Engineer: The binder covers a patch of helices, loops and strands on an N-acetyltransferase domain-containing protein. It is a nanobody, and both chains are numbered sequentially.

Target: MKLQRPTLEDKDAILEMIAEFDAAKSYMHGGMGSTWKRAKDFADWLRIVEQQEDTENLPEGWVPTIQFLSFDETGYPLGFLALRLSLNDKLFVEGGHIGYSIRPSQRRKGLAKLQLELGLAEARKQGLERVLITCDEDNEASRRTILSAGGVYENTIDRSQRYWIDLEDEDEQSQTSRMEK

Starting nanobody: DVQLVESGGGLVQPGGSLRLSCAYSGSISSSGPYDWYRQAPGKERELVAGIFRISKNGADSTNYADSVKGRFTISRDSAKNTVYLQMNSLKPEDTAVYYCNAGDPQGFDGRDYWGQGTQVTVSS

Computed backbone of the complex, before any changes:
């Protein structure tokens, strides 16, 4: 599995995946939400996705966000993952740093855990020391995925269960030991 | 708490005009996004128009359903916390309940805010 930013070449594959989510009445967490609804076409959506990474030019209330697609080894799209590099008040309650989903036909294959682990690796690369991940209290599958990735329960706010994952402990301890020698 | 209150609906003849207002309050981003949706009897709710800003110093961006392009204009007055939908050249097929919606700025899940709706009826 690979996480990659979307490109124009992904258009038909993404549209087919969106149709699969819609047919299943399944929400595209970490993907085609408000930015997709705002876009005039696919190219415009890519411009919005690129603009939301621009930390210095974001509108009030926006957070720096990297939009990924997940792909299998053959280049087949598996789902969406959004990495938010900071939290606003909404994301602090629901959404967190990482939102993600797997297309309905590819579920129950352990892919959500793999995708989340890749998202955590990207979060570490971006310099995050810990990430917040949330799920609805009745979403057992998402809760299991979060826990299996090292999520530590903090609390529940408005039916949103909030979990933290520490990213820096292992690497910082190793670096500190080397420097002290 | 976020509140959205629509007003300006009513009965109008074909070819007439109406201006809908959506007053918003609470902890909501001034950048948007704000949308107008409509729902005719027996039909699904559909997006009519949206307004949002994607850059700090950029102009507002707007989008429209094909069925209303050139006839409807979305705008906002941030000083009054109000979004407007100017509806010109109204047709009987525009008859619906119109809803104001405030979405999460970047499309975060499950927490759109909706007004109660205002009825627009286009009939001779």
């Amino acid at each position: 599995m690979k996480l990659q930013r979307p490109t124009l070449e992904d258009k038909d594959a993404i549209l087919e995946m969106i149709a699969e989510f819609d047919a299943a009445k399944s929400y595209m967490h970490g993907g085609m939400g408000s930015t997709w609804k705002r876009a005039k076409d696919f190219a415009d959506w890519l411009r919005i996705v690129e603009q939301q990474e621009d930390t210095e030019n974001l509108p009030e209330g926006w957070v720096p966000t990297i939009q990924f697609l997940s792909f299998d080894e053959t280049g087949y799209p598996l789902g969406f993952l959004a990495l938010r590099l900071s939290l606003n008040d909404k994301l602090f309650v629901e959404g967190g740093h990482i939102g993600y989903s797997i297309r309905p036909s590819q579920r129950r294959k352990g892919l959500a855990k793999l995708q989340l682990e890749l998202g955590l690796a990207e979060a570490r690369k971006q310099g995050l020391e810990r990430v917040l991940i949330t799920c609805d209290e009745d979403n057992e599958a998402s809760r299991r995925t979060i826990l299996s990735a090292g999520g530590v329960y903090e609390n529940t706010i408005d039916r949103s269960q909030r979990y933290w994952i520490d990213l820096e402990d292992e690497d910082e301890q190793s670096q500190t030991s080397r420097m002290e020698k | 708490d976020v509140q959205l209150v629509e007003s300006g609906g009513g009965l109008v003849q074909p070819g007439g005009s109406l201006r809908l207002s959506c007053a918003y309050s609470g902890s909501i981003s001034s950048s948007g996004p704000y949308d107008w949706y409509r729902q005719a009897p027996g039909k699904e709710r559909e997006l009519v128009a949206g307004i949002f800003r994607i850059s700090k110093n950029g102009a507002d961006s707007t989008n429209y359903a094909d069925s209303v392009k050139g006839r409807f204009t979305i705008s906002r007055d941030s000083a009054k916390n109000t979004v407007y939908l100017q509806m010109n050249s109204l047709k009987p097929e525009d008859t619906a309940v119109y809803y104001c919606n405030a979405g999460d700025p970047q499309g975060f899940d499950g927490r759109d805010y909706w007004g109660q709706g205002t009825q627009v009826t286009v009939s001779s």

Analyst: Every structure and change in binding here is computed, not measured. Each variant is compared with the best design so far, the parent sequence.

Engineer: Do S to N at position 29, K to L at 56 and R to S at 111 compromise recognition?

Analyst: No, predicted recognition is about the same, so the parent stays. Binder positions 29 and 56 keep their hydrogen bonds to the backbone of target E60 and N57. Position 111 trades salt bridges with target E94 and D158 for a backbone hydrogen bond to K90.

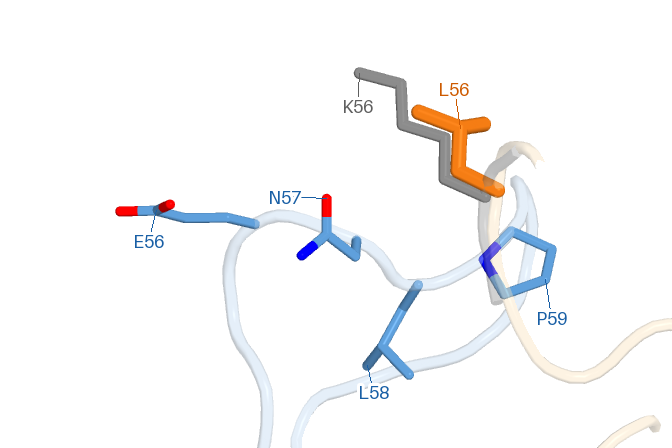
K to L at 56 near target N57 and L58, with the old side chain gray, the new orange and the target blue. Throughout, dashed lines are the polar contacts of just the one model drawn; the text counts only contacts that most of the models share.

Engineer: Would S to F at position 29, in CDR1, tighten or loosen the grip?

Analyst: Tighten it, by prediction, and this becomes the parent sequence. Serine hydrogen-bonds to the backbone of target E60, whereas phenylalanine packs against G61. Glycine leaves its backbone exposed, which plausibly suits a flat ring.

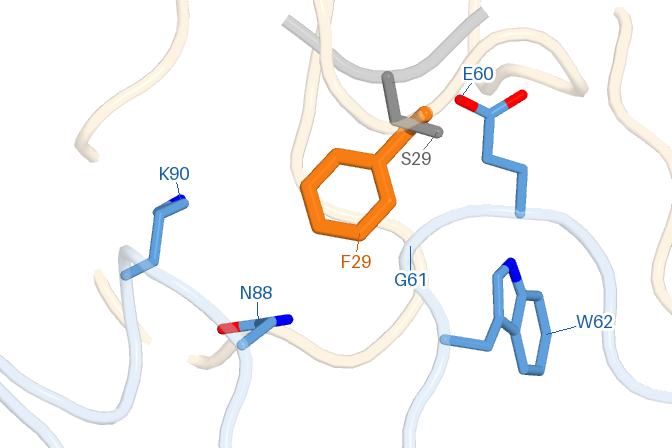
S to F at 29 near target E60, G61 and W62.

Engineer: Is R to K at position 111, in CDR3, an upgrade or a downgrade?

Analyst: A predicted downgrade. Arginine's salt bridge with target E94 goes, and the shorter lysine only grazes K90 and E94. That may not explain it, since the earlier serine variant also lacks the bridge.

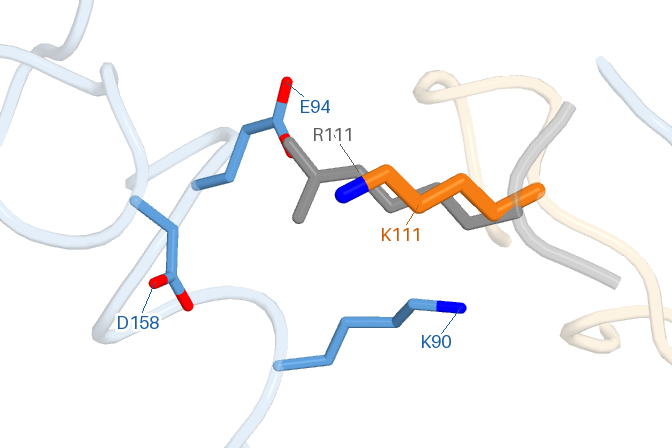
R to K at 111 near target K90, E94 and D158.

Engineer: In CDR2, should R to K at position 53, K to I at 56 and N to T at 57 count as a downgrade?

Analyst: Yes, a large one in the model. Binder I56 packs on target N57 and L58 but loses the backbone hydrogen bond to N57 that lysine and leucine both make. Positions 53 and 57 have little contact before or after. Isoleucine's branching may disturb the backbone, though no substitution is isolated.

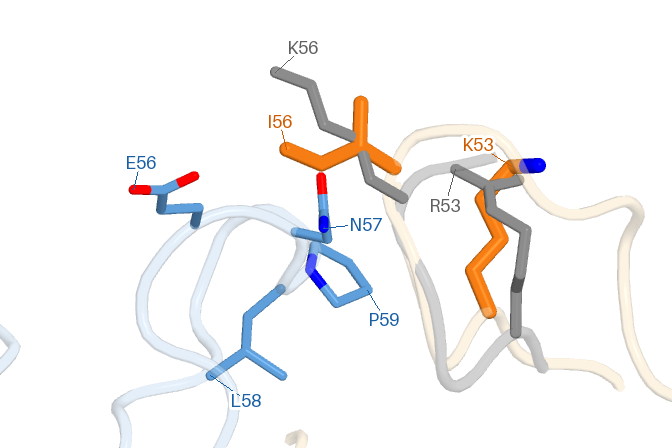
K to I at 56 and R to K at 53 near target N57, L58 and P59.

Engineer: Suppose F to E at position 52, I to M at 54 and F to M at 108. A poorer binder?

Analyst: Yes, predicted to be far poorer. Binder E52 still lies against target R38, and M108 gains contact with R84 and L91. But M54 gives up isoleucine's packing on target I48, Q51 and W62, and binder K56 loses its backbone bond. A loosened CDR2 is a plausible cause.

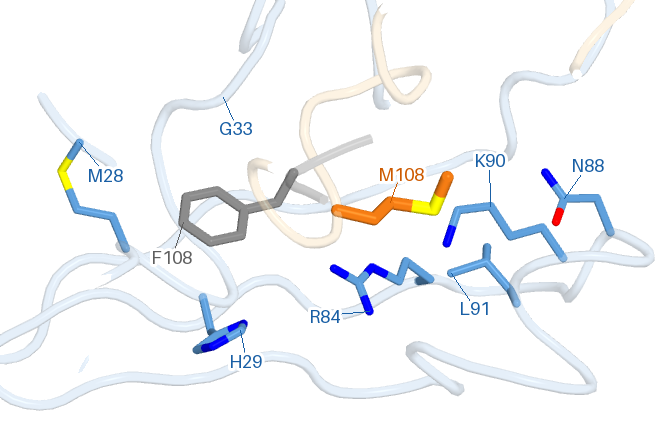
F to M at 108 near target R84, K90 and L91.

Engineer: Does P to Y at position 33, in CDR1, compromise recognition?

Analyst: Yes, predicted recognition suffers. Tyrosine packs on target R38 just as proline does, while binder D104 loses its backbone hydrogen bond to target S34. The extra bulk seems to bring no new partner.

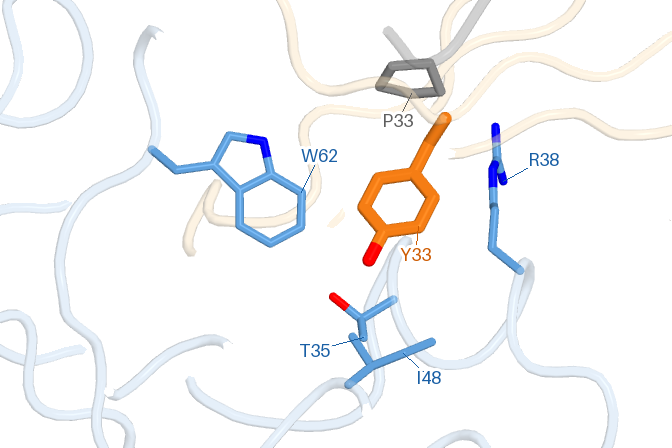
P to Y at 33 near target T35, R38 and W62.

Engineer: Would S to I at position 55, D to Y at 104, Q to N at 106 and D to S at 109 tighten or loosen the grip?

Analyst: Loosen it greatly, the model says, with no reliable placement on the target. In the parent, binder D104 pairs with target K90, and Q106 hydrogen-bonds to Q52, T65 and the V63 backbone. Those bonds are at stake, but blame cannot be assigned.

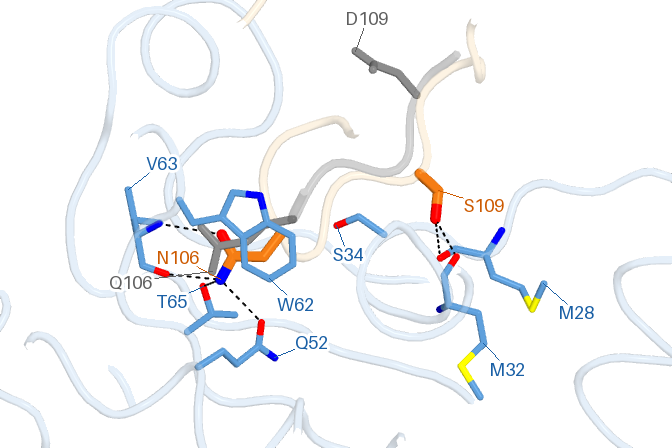
Q to N at 106 and D to S at 109 near target Q52, V63 and T65.

Engineer: Are D to Q at position 35, N to H at 57 and P to L at 105 an upgrade or a downgrade?

Analyst: A steep predicted downgrade, again without a trustworthy complex. Neutral glutamine cannot reproduce binder D35's salt bridge with target R38, and leucine replaces a rigid proline resting on target W62. Either could matter.

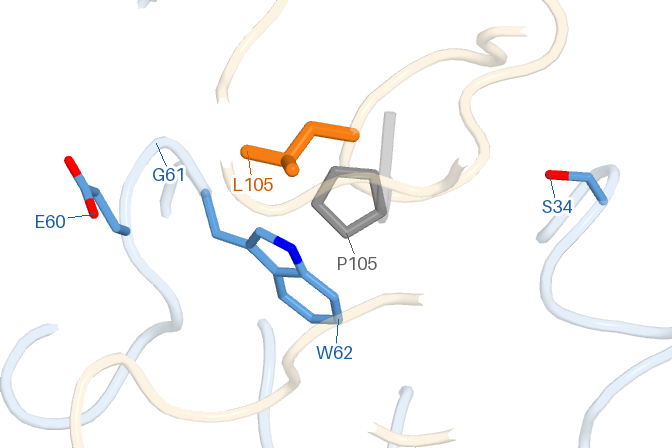
P to L at 105 near target S34 and W62.

Engineer: Should F to I at position 29, I to V at 54, P to E at 105 and F to G at 108 be considered a downgrade?

Analyst: Yes, as modelled. Binder I29 still covers target G61, but the smaller V54 loses Q51, and E105 leaves W62 to hydrogen-bond with T35. G108 adds a backbone bond to target Y27. The new polar contacts apparently fail to repay the lost packing.

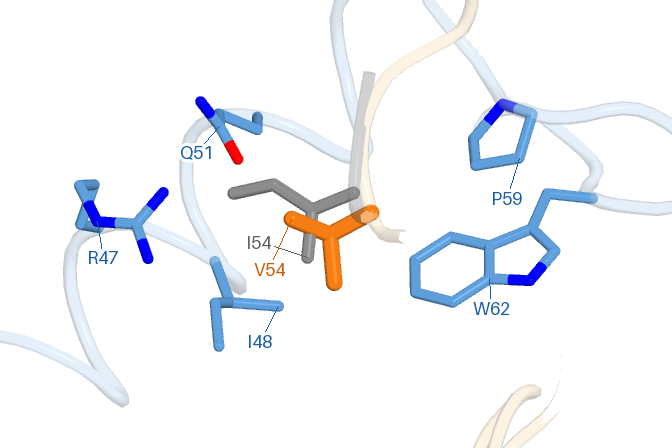
I to V at 54 near target I48, Q51 and W62.

Engineer: Suppose only F to S at position 52. Is the binder poorer?

Analyst: Yes, far poorer by prediction, with no dependable binding orientation. The parent's ring lies against target R38, and serine is probably too small to fill that space.

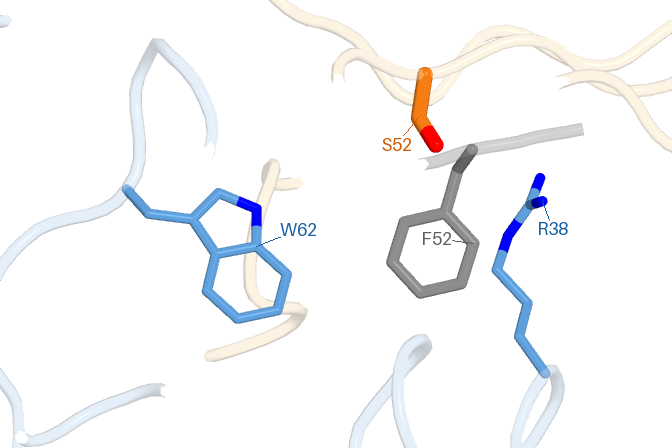
F to S at 52 near target R38 and W62.

Engineer: Do P to F at position 33, Q to M at 106 and G to S at 107 compromise recognition?

Analyst: No, predicted recognition improves, and all three carry forward. Binder F33 reaches beyond target R38 to S34, T35 and W62. M106 gives up glutamine's hydrogen bonds, packs on target W62 and V63, and bonds to R84 through its backbone. S107 makes little contact. Broader packing may help, though the credit is shared.

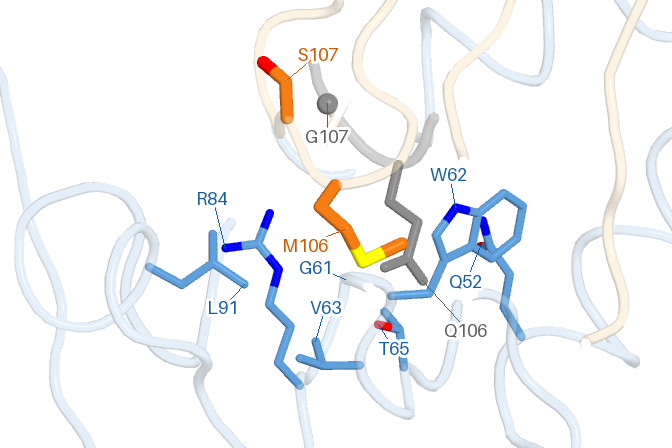
Q to M at 106 and G to S at 107 near target W62, V63 and R84.

Engineer: Would G to N at position 32, Y to F at 34, M to N at 106 and R to K at 111 tighten or loosen the grip?

Analyst: Tighten it, in the model, giving a new parent sequence. Binder N106 keeps methionine's contacts, adds packing on target L91, and hydrogen-bonds to Q52 and the G61 and V63 backbone. The other three make no lasting contact, so N106 is the likeliest contributor. Both N106 and K111 appear in earlier losing variants, so context seems to matter.

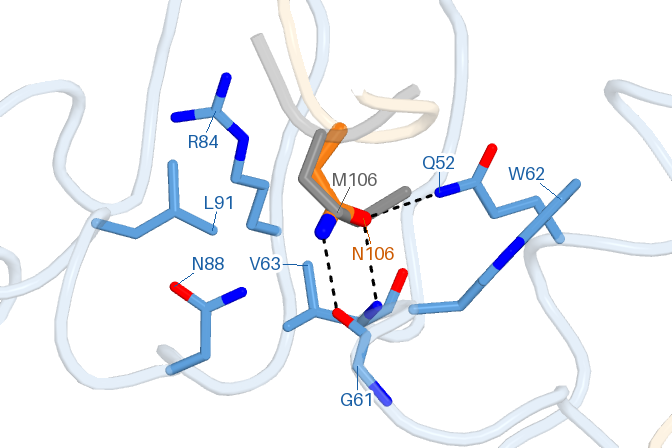
M to N at 106 near target Q52, G61, V63 and L91.

Engineer: Are I to L at position 54, P to F at 105 and D to E at 112 an upgrade or a downgrade?

Analyst: A large predicted downgrade. Binder L54 stops packing on target Q51, while F105 keeps W62 and adds T35. E112 loses aspartate's salt bridges with target K37 and R38 despite having the same charge, suggesting that geometry counts too.

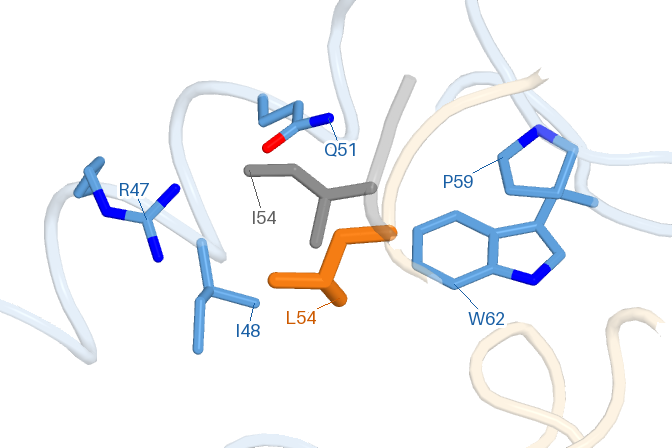
I to L at 54 near target I48, Q51 and W62.

Engineer: Should S to R at position 107 count as a downgrade?

Analyst: No, a lateral move by prediction, and the parent stays. Serine only brushes the target, while arginine forms a salt bridge with target E94. The cost of ordering and desolvating a long side chain may cancel the gain.

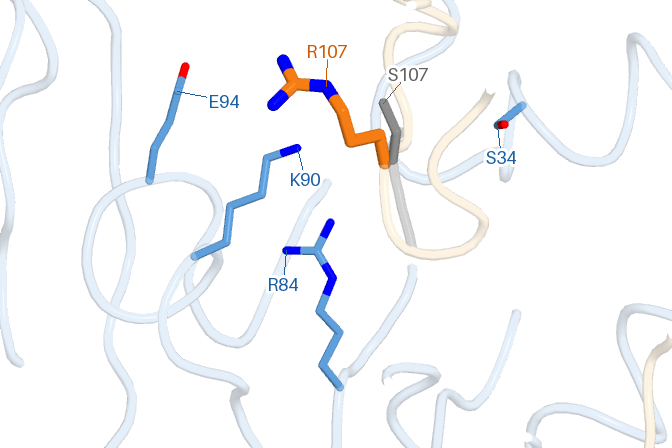
S to R at 107 near target R84 and E94.

Engineer: Suppose F to I at position 33. Does the binder get poorer?

Analyst: Yes, it is expected to. Isoleucine keeps target R38 and W62 but loses S34 and T35, and binder N106 loses its bond to target Q52. Phenylalanine's broad ring seems to fit better, although tyrosine's earlier result shows that a ring alone is no guarantee.

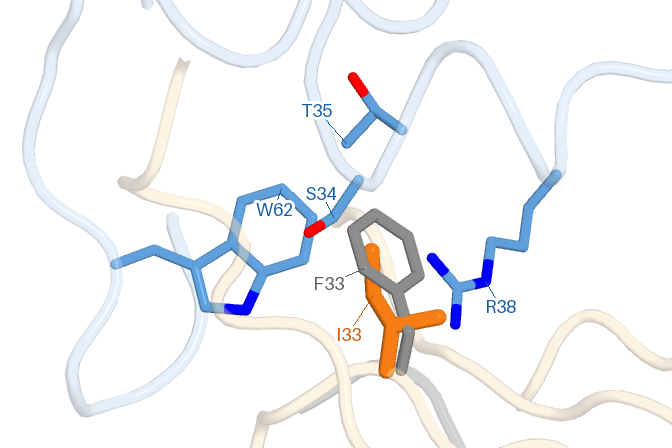
F to I at 33 near target S34, T35, R38 and W62.

Engineer: Do F to I at position 52, A to R at 102, N to P at 106 and Y to F at 113 compromise recognition?

Analyst: Yes, severely in the prediction, which finds no convincing complex. Proline lacks binder N106's hydrogen-bonding groups, F113 lacks the hydroxyl likely serving target K90, and R102 would bring positive charge near target R38. Position 52 also loses the ring that packs on target I48. Their effects cannot be separated.

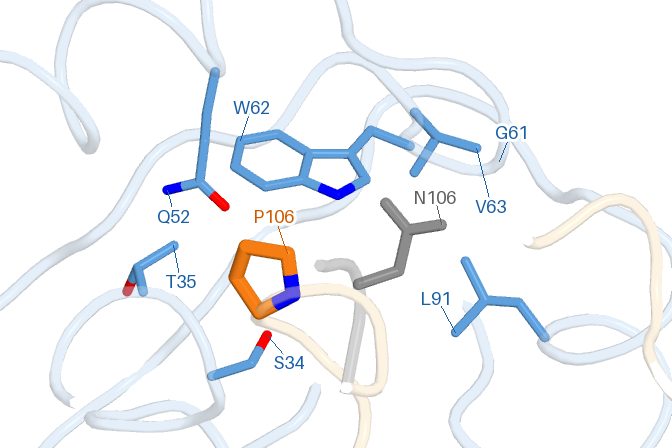
N to P at 106 near target Q52, W62 and V63.

Engineer: Would D to V at position 104, in CDR3, tighten or loosen the grip?

Analyst: Loosen it sharply, as computed. Aspartate makes a salt bridge with target K90 and a backbone hydrogen bond to S34. Valine merely packs on K90, which suggests that the charge pairing matters.

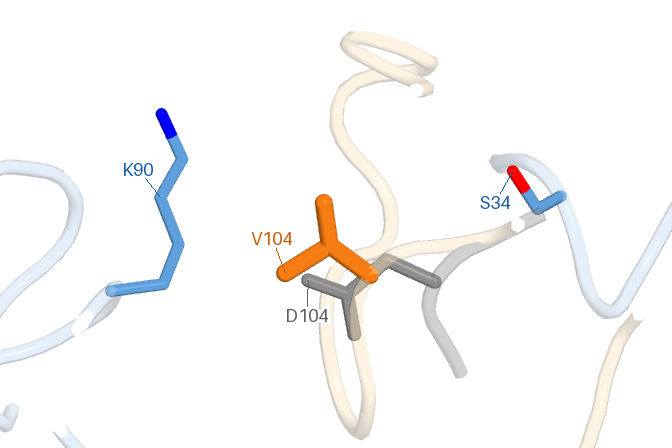
D to V at 104 near target S34 and K90.

Engineer: Is D to I at position 104 an upgrade or a downgrade?

Analyst: A large predicted downgrade. Isoleucine loses the same bonds and hardly reaches target S34 or K90, while binder N101 loses its hydrogen bond to target R38. A branched hydrocarbon seems ill suited to this polar spot.

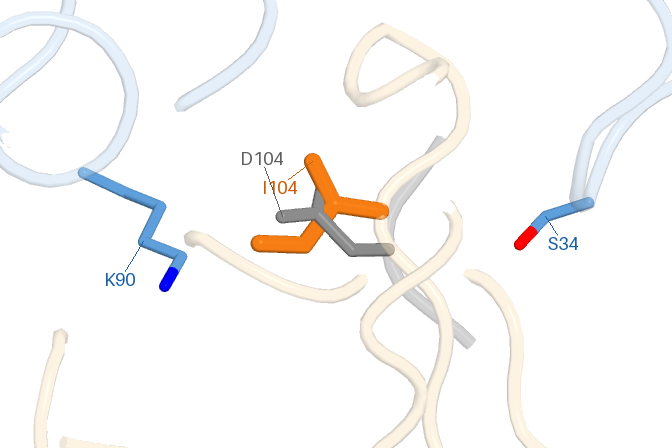
D to I at 104 near target S34 and K90.

Engineer: Which design comes out best overall?

Analyst: The parent sequence carrying F29, N32, F33, F34, N106, S107 and K111. Its predicted binding is far better than the starting nanobody's, with a confidently modelled interface.

Final nanobody: DVQLVESGGGLVQPGGSLRLSCAYSGSIFSSNFFDWYRQAPGKERELVAGIFRISKNGADSTNYADSVKGRFTISRDSAKNTVYLQMNSLKPEDTAVYYCNAGDPNSFDGKDYWGQGTQVTVSS

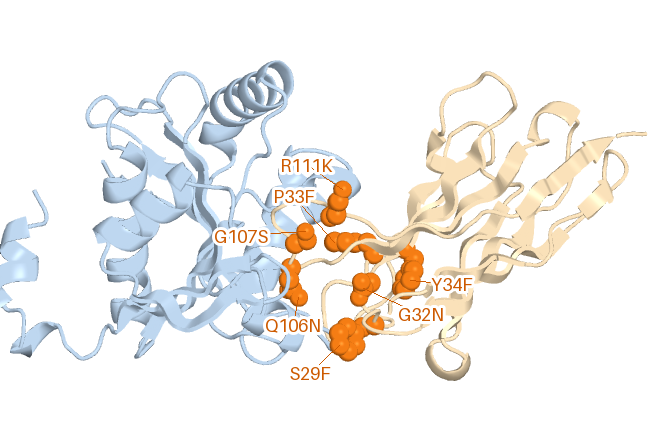
The final complex, with the target pale blue, the binder pale orange and side chains that differ from the start as orange spheres.

Engineer: What does this target want from a binder?

Analyst: The predictions favor close packing around target W62, from binder F33, I54 and P105, with F29 against target G61 and F52 against I48. They favor aspartate at binder 104 for target K90 and, less directly, at 35 and 112 for the basic patch of K37 and R38. In this setting, binder 106 suits a small amide that bonds to target Q52 and the nearby backbone.

They disfavor serine at binder 52, tyrosine or isoleucine at 33, and branched hydrophobic side chains at 104. Every variant changing I54 or P105 also fares worse, though always alongside other substitutions. An added salt bridge to target E94 brings no predicted gain by itself.